# Redesigning a minibinder against an Evansella thioredoxin family protein

The starting design is a helical minibinder of 86 residues, aimed at a thioredoxin family protein from Evansella. Every structure and effect described here is computed, not measured.

Target: MEKTESVEEIRSIIKEEEKVLLLIKTSNCSVCTAVEQQLDEFLHEREGLKAVKINIKDDQKVSGEYMVLTAPAVILFFHGKEIWRGARFISFSEMEQVLLKLG

Starting design: SNLYMKFQRFVEAFFKIVKEAKSIEEAVNRAYKAYRRIFGDGVARKDIERFIREIYEEAKKSKTVTEAGERIYDRWEEFKRKFLLN

The predicted pose of the binder on its target:
Amino acid sequence: MEKTESVEEIRSIIKEEEKVLLLIKTSNCSVCTAVEQQLDEFLHEREGLKAVKINIKDDQKVSGEYMVLTAPAVILFFHGKEIWRGARFISFSEMEQVLLKLG
Amino acid sequence: SNLYMKFQRFVEAFFKIVKEAKSIEEAVNRAYKAYRRIFGDGVARKDIERFIREIYEEAKKSKTVTEAGERIYDRWEEFKRKFLLN
Repeated sequence: MEKTESVEEIRSIIKEEEKVLLLIKTSNCSVCTAVEQQLDEFLHEREGLKAVKINIKDDQKVSGEYMVLTAPAVILFFHGKEIWRGARFISFSEMEQVLLKLG
Repeated sequence: SNLYMKFQRFVEAFFKIVKEAKSIEEAVNRAYKAYRRIFGDGVARKDIERFIREIYEEAKKSKTVTEAGERIYDRWEEFKRKFLLN
């Protein structure tokens, strides 16, 4: 999963890629660590989904830009538009169902 | 880490049970069995069932498993601290 360090970098990726998964995390967060590991497994051999991550410490604007109140947050974008999100609790089965509907 | 993964598995099962069950008593019995499969022994049945009853209404109001999980997260953190981390 590709590390990003700014909102500007994230905006470019969301604009350029058809499907984007964004992980927003903090430091010293065991739930964030567990979710990231599960995301790496979820993404294994999956094609057509650009996955990026950012730690809020690297760009404080992330919370306001994406309206994230708690970490971890996972957001799916399709053609630059948010189509799904989860925070603290992340349902991988629901993410899979959403992605399948995009076809 | 491992407790979070078990929580996810439980919430997935619990949400389905709540939507399928014809009564709170059926939901509690089925959710208790799911809890035992996922977490095993170590917490008394009465405490597990109390937790299940506490989160039942939140899950029932929820339209998605994600919403259910987010709504019950704080109750889970309390249960975890009281029964699973001591």

The binder's first and fourth helices sit along a target loop running from Arg88 to Ser91. From helix 1, Tyr4, Phe7, Gln8, Val11 and Glu12 meet that loop and the helices beside it. From helix 4, Val65, Thr66, Glu70, Tyr73 and Asp74 cover target residues from Ala87 to Glu94.

Each candidate is made from the best design so far, called the parent, and compared with it. Residues belong to the binder unless identified as the target's.

## Y32D + Y35F + I52V

Tyr32 and Tyr35 lie in helix 2 and Ile52 in helix 3, none in steady contact with the target. Carrying these replacements, the binder is predicted to bind better, and it becomes the parent.

The new residues also stay off the target. Nearby contacts shift, however: Val65 now rests against target Ser91 and Thr66 against target Trp84, while the backbone hydrogen bond to target Glu94 passes from Thr66 to Val65. The binder's helices may settle differently, but no single replacement can be credited.

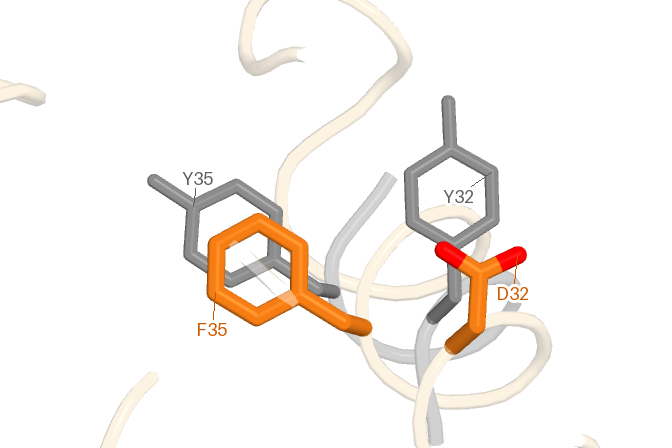
Y32D and Y35F, with old side chains gray and new ones orange; target residues, blue in these close-ups, are too distant to appear. Here and below, any dashes link polar atoms that lie close in one sampled model; the discussion ignores those that don't recur across predictions.

## Y73F + K82E

In helix 4, Tyr73 leans on target Arg88, while Lys82 has no lasting contact. This variant should bind much less tightly than the parent, according to the prediction.

No reliable bound arrangement emerges. Phenylalanine keeps the ring, so the missing hydroxyl could matter, but so could the charge reversal at position 82.

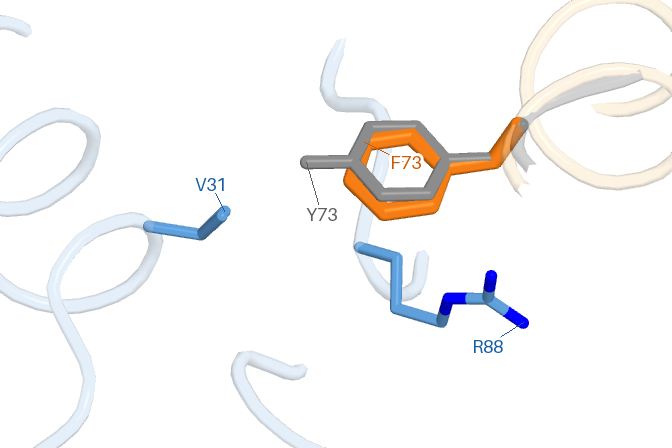
Y73F overlaid on the parent's pose, with target Val31 and Arg88.

## F7L + Q8G + E70R

Phe7 packs against target Phe89. Gln8 touches target Phe89 and Phe92 and hydrogen bonds to target Gln38 and the Ile90 backbone. Glu70 lies against target Gly86 and Ala87, bonding to the latter's backbone. Together, the replacements sharply weaken predicted affinity.

The binder's placement becomes uncertain. Glycine has no side chain to make glutamine's bonds, and arginine cannot accept a hydrogen bond as glutamate does, so both helices probably lose their hold.

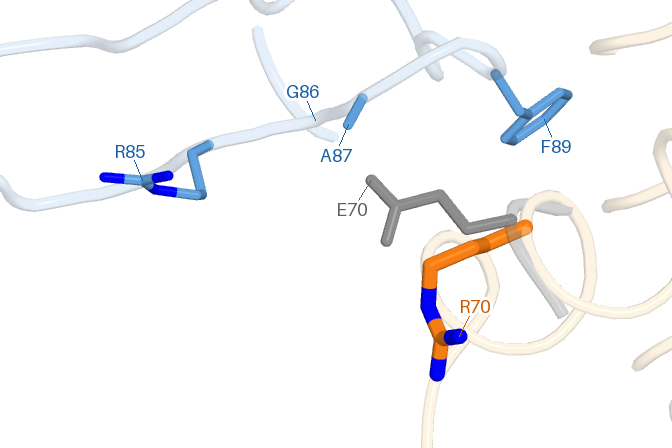
E70R beside target Arg85, Gly86, Ala87 and Phe89.

## S1N + Y4M + T66S

Ser1 grazes target Ala34. Tyr4 packs against target Val31, Val35 and Gln38 and hydrogen bonds to the target backbone at Arg88 and Ile90. Thr66 touches target Trp84 and bonds to target Glu94. Swapping in all three is expected to leave a far weaker binder.

Asn1 only brushes the target, and Met4 keeps faint contact with target Val31 and Gln38. Ser66 retains the Glu94 bond without the Trp84 contact, and Glu70 loses its grip too. Methionine's lack of both ring and hydroxyl is a plausible cause.

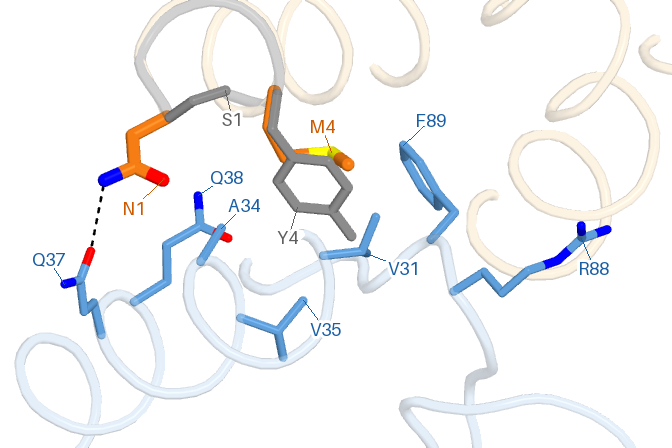
Y4M and S1N near target Val31, Ala34, Val35, Gln37 and Gln38.

## F7I + Q8I + E12N

Phe7 and Gln8 both touch target Phe89, with Gln8 also supplying hydrogen bonds. Glu12 bonds to target Ser91 and Ser93. Predicted affinity shows a steep decline from the parent.

The candidate finds no dependable position on the target. Isoleucine cannot reproduce glutamine's polar bonds, and asparagine is shorter than glutamate and uncharged, which may leave helix 1 poorly anchored.

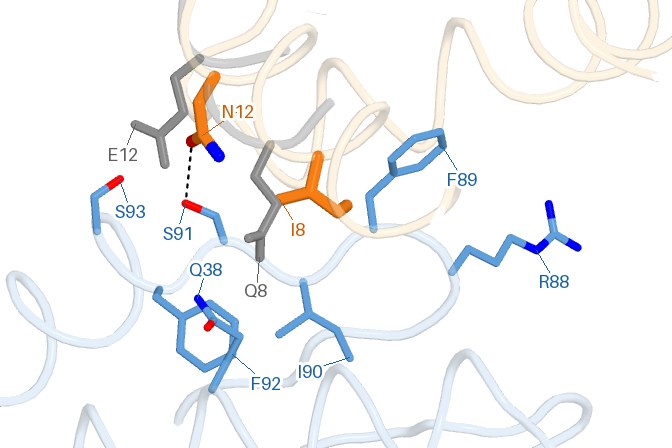
Q8I and E12N with target Gln38 and the stretch from Arg88 to Ser93.

## S1T + V11T + E12S

Ser1 lightly touches target Ala34, Val11 sits against target Phe89, and Glu12 bonds to the two target serines. With these replacements, the binder is greatly impaired in predicted binding.

Thr1 has no steady contact, and Thr11 still meets target Phe89. Ser12 merely skims target Ser93, apparently too short for glutamate's bonds. Met5 gains packing against target Gln38, but positions 64 to 66 lose some of theirs.

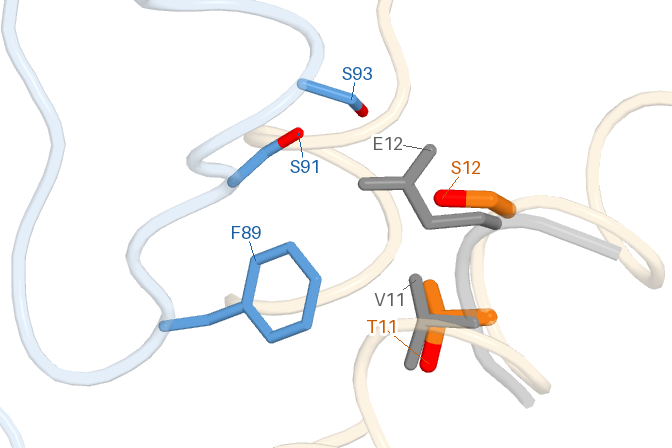
E12S and V11T facing target Phe89, Ser91 and Ser93.

## Y4M + E70A

Tyr4 and Glu70 both hydrogen bond to the target backbone, Tyr4 at Arg88 and Ile90, Glu70 at Ala87. The modelled variant should hold the target far less tightly than the parent.

Its bound position is unresolved. Neither new side chain offers the polar group it replaces, so a backbone anchor is probably lost from each helix. Y4M has now fared badly in different company, although never alone.

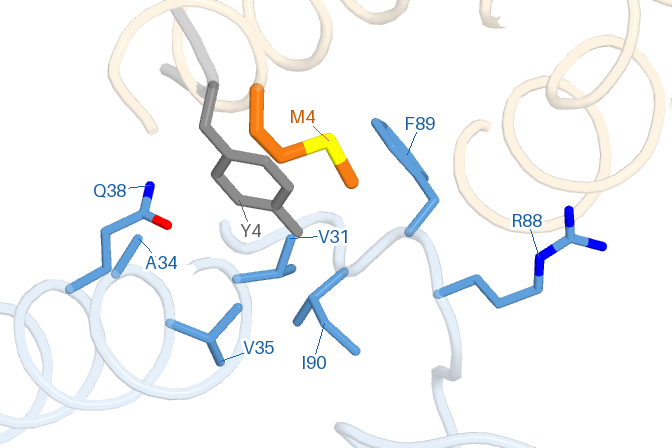
Y4M with target Val31, Ala34, Val35, Gln38 and Arg88 to Ile90.

## E12L + G69V + Y73W

Glu12 bonds to target Ser91 and Ser93, Gly69 in helix 4 just reaches target Phe89, and Tyr73 rests on target Arg88. This combination greatly reduces computed affinity.

No convincing complex forms. Leucine cannot hydrogen bond to the serines, and valine and tryptophan add bulk that may crowd the target loop.

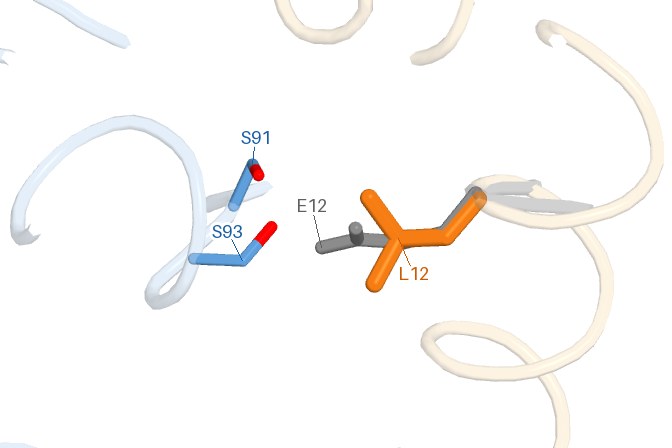
E12L placed on the parent's pose, beside target Ser91 and Ser93.

## M5E + A44S + S62A

Met5 in helix 1 makes glancing contact with target Gln38, while the loop residues Ala44 and Ser62 have no steady contact. Swapping these in is predicted to give a stronger binder, which becomes the parent.

Glu5 still only grazes target Gln38, and the loop positions remain off the interface. Val65 moves from target Ser91 back to Glu94, and Thr66 regains its backbone bond to that glutamate. These shifts largely reverse earlier ones, so the contacts do not explain the gain.

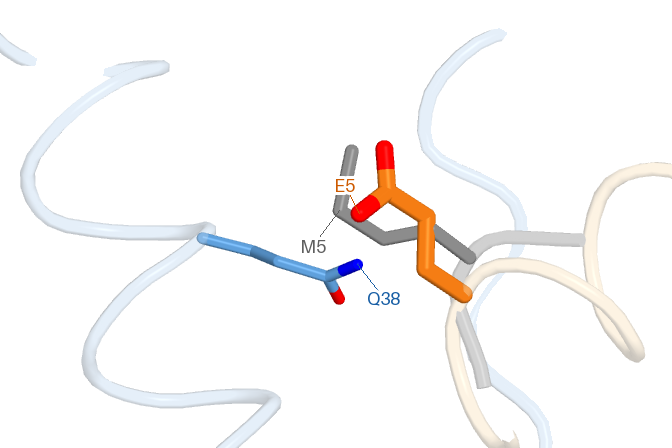
M5E next to target Gln38.

## Y4W + T66V + G69K

Tyr4 packs against target Val31, Ala34 and Val35 while bonding to the loop backbone. Thr66 bonds to target Glu94 through side chain and backbone, and Gly69 skims target Phe89. The affinity forecast is a large drop from the parent.

The binder cannot be placed with confidence. Tryptophan is aromatic but lacks tyrosine's hydroxyl, valine mimics threonine's shape without its polarity, and lysine needs far more room than glycine. Any of these could contribute.

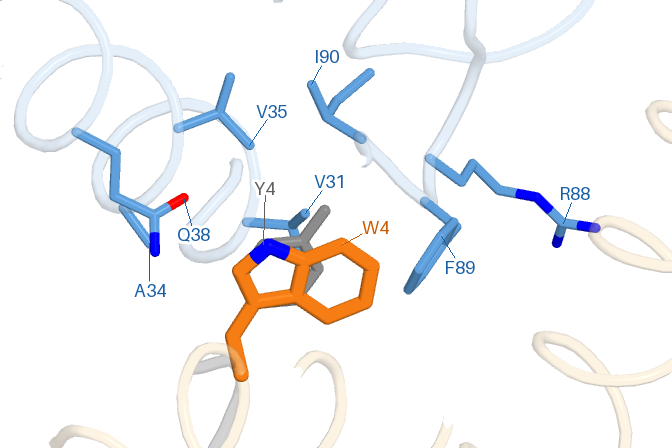
Y4W superposed on the parent's pose, with target Val31, Ala34, Val35, Gln38 and Arg88 to Ile90.

## K6R + T66E + K80Q

Lys6 in helix 1 and Lys80 in helix 4 have no stable target contacts, whereas Thr66 bonds to target Glu94. Carrying this set, the binder is expected to bind much worse.

Arg6 and Gln80 stay clear of the target. Glu66 keeps the backbone bond to target Glu94 and adds packing and a hydrogen bond at target Ser91, but it brings two negative charges together. Repulsion may help explain why Glu12 loses its Ser91 bond and Glu70 its Ala87 bond.

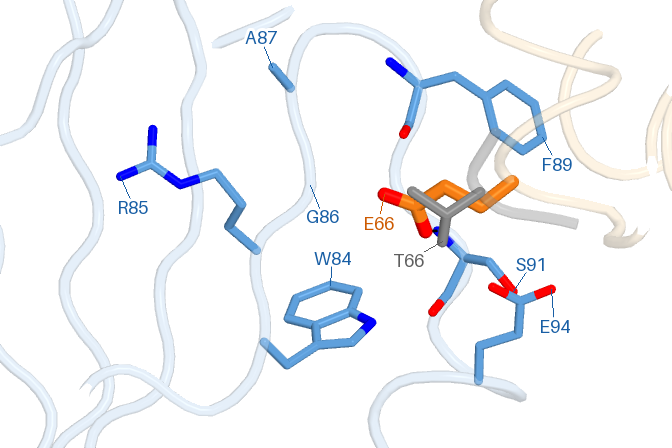
T66E among target Trp84 to Ala87, Phe89, Ser91 and Glu94.

## F7M + E70P + D74E

Phe7 contacts target Phe89, Glu70 bonds to the target's Ala87 backbone, and Asp74 forms a salt bridge with target Arg88. In the prediction, this variant should bind far more weakly than the parent.

There is no trustworthy bound pose. Proline removes a hydrogen bonding side chain and may distort helix 4, while methionine gives up ring-to-ring packing.

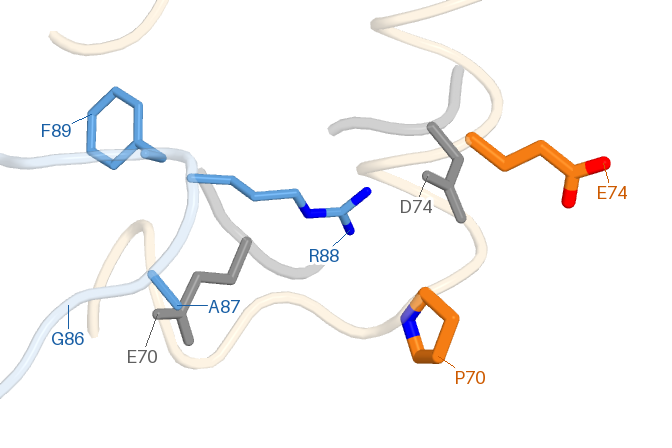
E70P and D74E set onto the parent's pose, along target Gly86 to Phe89.

## E70I + D74E

Here the replacements affect just Glu70, bonded to target Ala87, and Asp74, paired with target Arg88. They markedly weaken predicted affinity.

Ile70 only brushes target Ala87 and Phe89, and Val65 slips off target Glu94. Glu74 makes no steady contact despite keeping the charge, which suggests that the salt bridge depends on side chain length or on support from position 70.

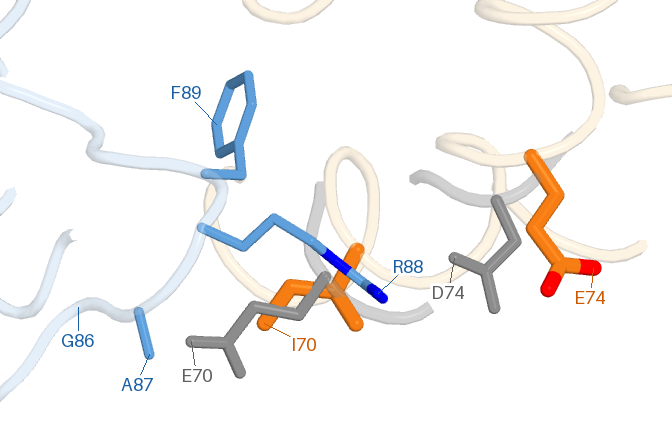
E70I and D74E opposite target Gly86, Ala87, Arg88 and Phe89.

## K80E + F83N

Lys80 and Phe83 sit near the end of helix 4, neither in lasting contact with the target. Swapping in this pair is expected to make a stronger binder, and it becomes the parent.

Neither new residue engages the target, and the interface contacts are unchanged. An effect on the binder's own fold or charge is possible, but the contacts offer no explanation.

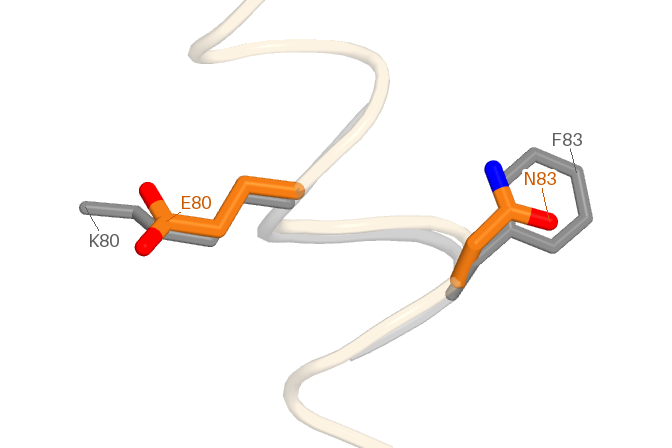
K80E and F83N, with no target residue near enough to draw.

## E70T + Y73D + D74R

Glu70 bonds to the target's Ala87 backbone, while Tyr73 and Asp74 share target Arg88. Computed affinity falls far below the parent's.

Asp73 packs against target Arg88 and forms a salt bridge with it, but Arg74 has no steady partner and Thr70 scarcely reaches target Ala87 and Phe89. The relocated salt bridge apparently cannot make up for what is lost.

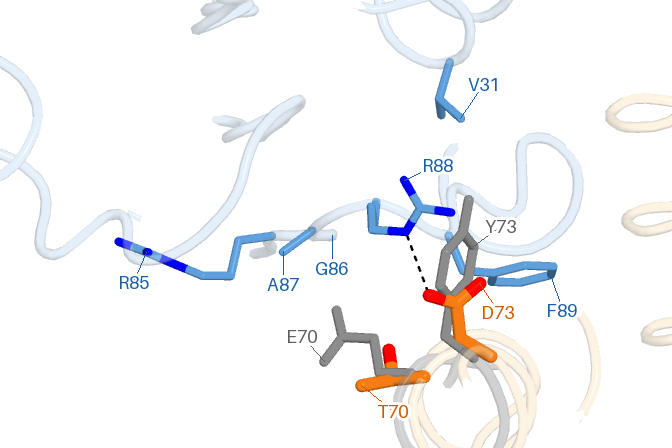
E70T and Y73D with target Val31 and Arg85 to Phe89.

## Y4V + E70W

Tyr4 lies against target Val31 and Val35, and both it and Glu70 bond to the target backbone. With this pair, the binder is severely impaired in modelled binding.

No clear docking position emerges. Valine is probably too short to span tyrosine's site, and tryptophan cannot stand in for glutamate as a hydrogen bond acceptor.

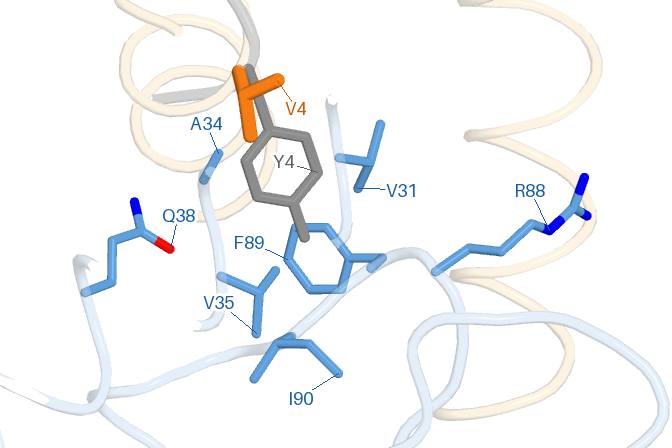
Y4V overlaid on the parent's pose, with target Val31, Ala34, Val35, Gln38 and Arg88 to Ile90.

## E12A + G69T

Glu12 bonds to target Ser91 and Ser93, and Gly69 lies at the edge of target Phe89. The variant should bind much less tightly than the parent, by prediction.

Its placement is again uncertain. Alanine cannot make the serine bonds, and threonine may intrude where glycine leaves room.

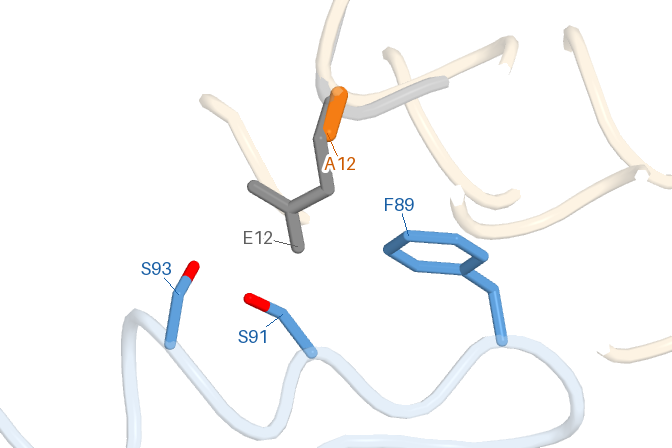
E12A mapped onto the parent's pose, near target Phe89, Ser91 and Ser93.

## The final design

The best design carries Y32D + Y35F + I52V, M5E + A44S + S62A and K80E + F83N. It is predicted to bind far better than the start, with a confidently modelled interface that keeps the original main contacts.

Final design: SNLYEKFQRFVEAFFKIVKEAKSIEEAVNRADKAFRRIFGDGVSRKDIERFVREIYEEAKKAKTVTEAGERIYDRWEEFERKNLLN

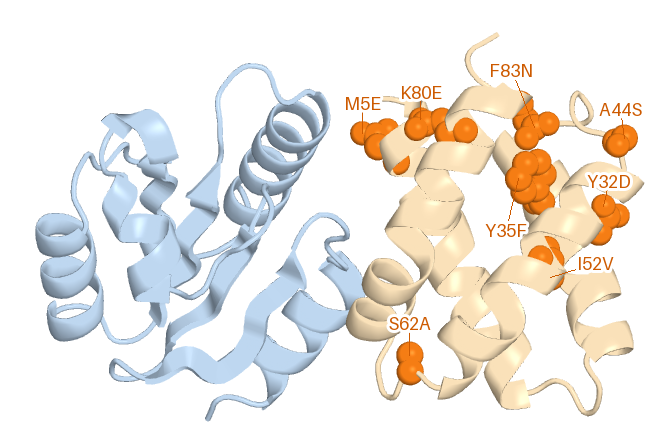
The final complex, with the target pale blue, the binder pale orange and side chains that differ from the start as orange spheres.

## What this target wants

The predictions favor a binder that packs around target Phe89 and hydrogen bonds to the neighboring backbone. On helix 1, that means Tyr4, with its ring against target Val31 and Val35 and its hydroxyl toward the loop. Aromatic Phe7 and nonpolar Val11 cover Phe89, Gln8's amide links target Gln38 and Ile90, and the long, acidic Glu12 reaches target Ser91 and Ser93.

On helix 4, they favor nonpolar Val65 against target Phe89, a neutral hydroxyl from Thr66 for target Glu94, and tiny Gly69. Glu70 supplies an acceptor for the target's Ala87 backbone, while Tyr73's ring and Asp74's short acid engage target Arg88.

The predictions argue against removing these hydrogen bonding groups, adding bulk at position 69, or putting an acid beside target Glu94. Even conservative interface replacements appear in much weaker candidates, though replacements always came in groups, so each position's role is inferred. All the predicted gains came from positions with little or no target contact, with the main interface side chains left intact.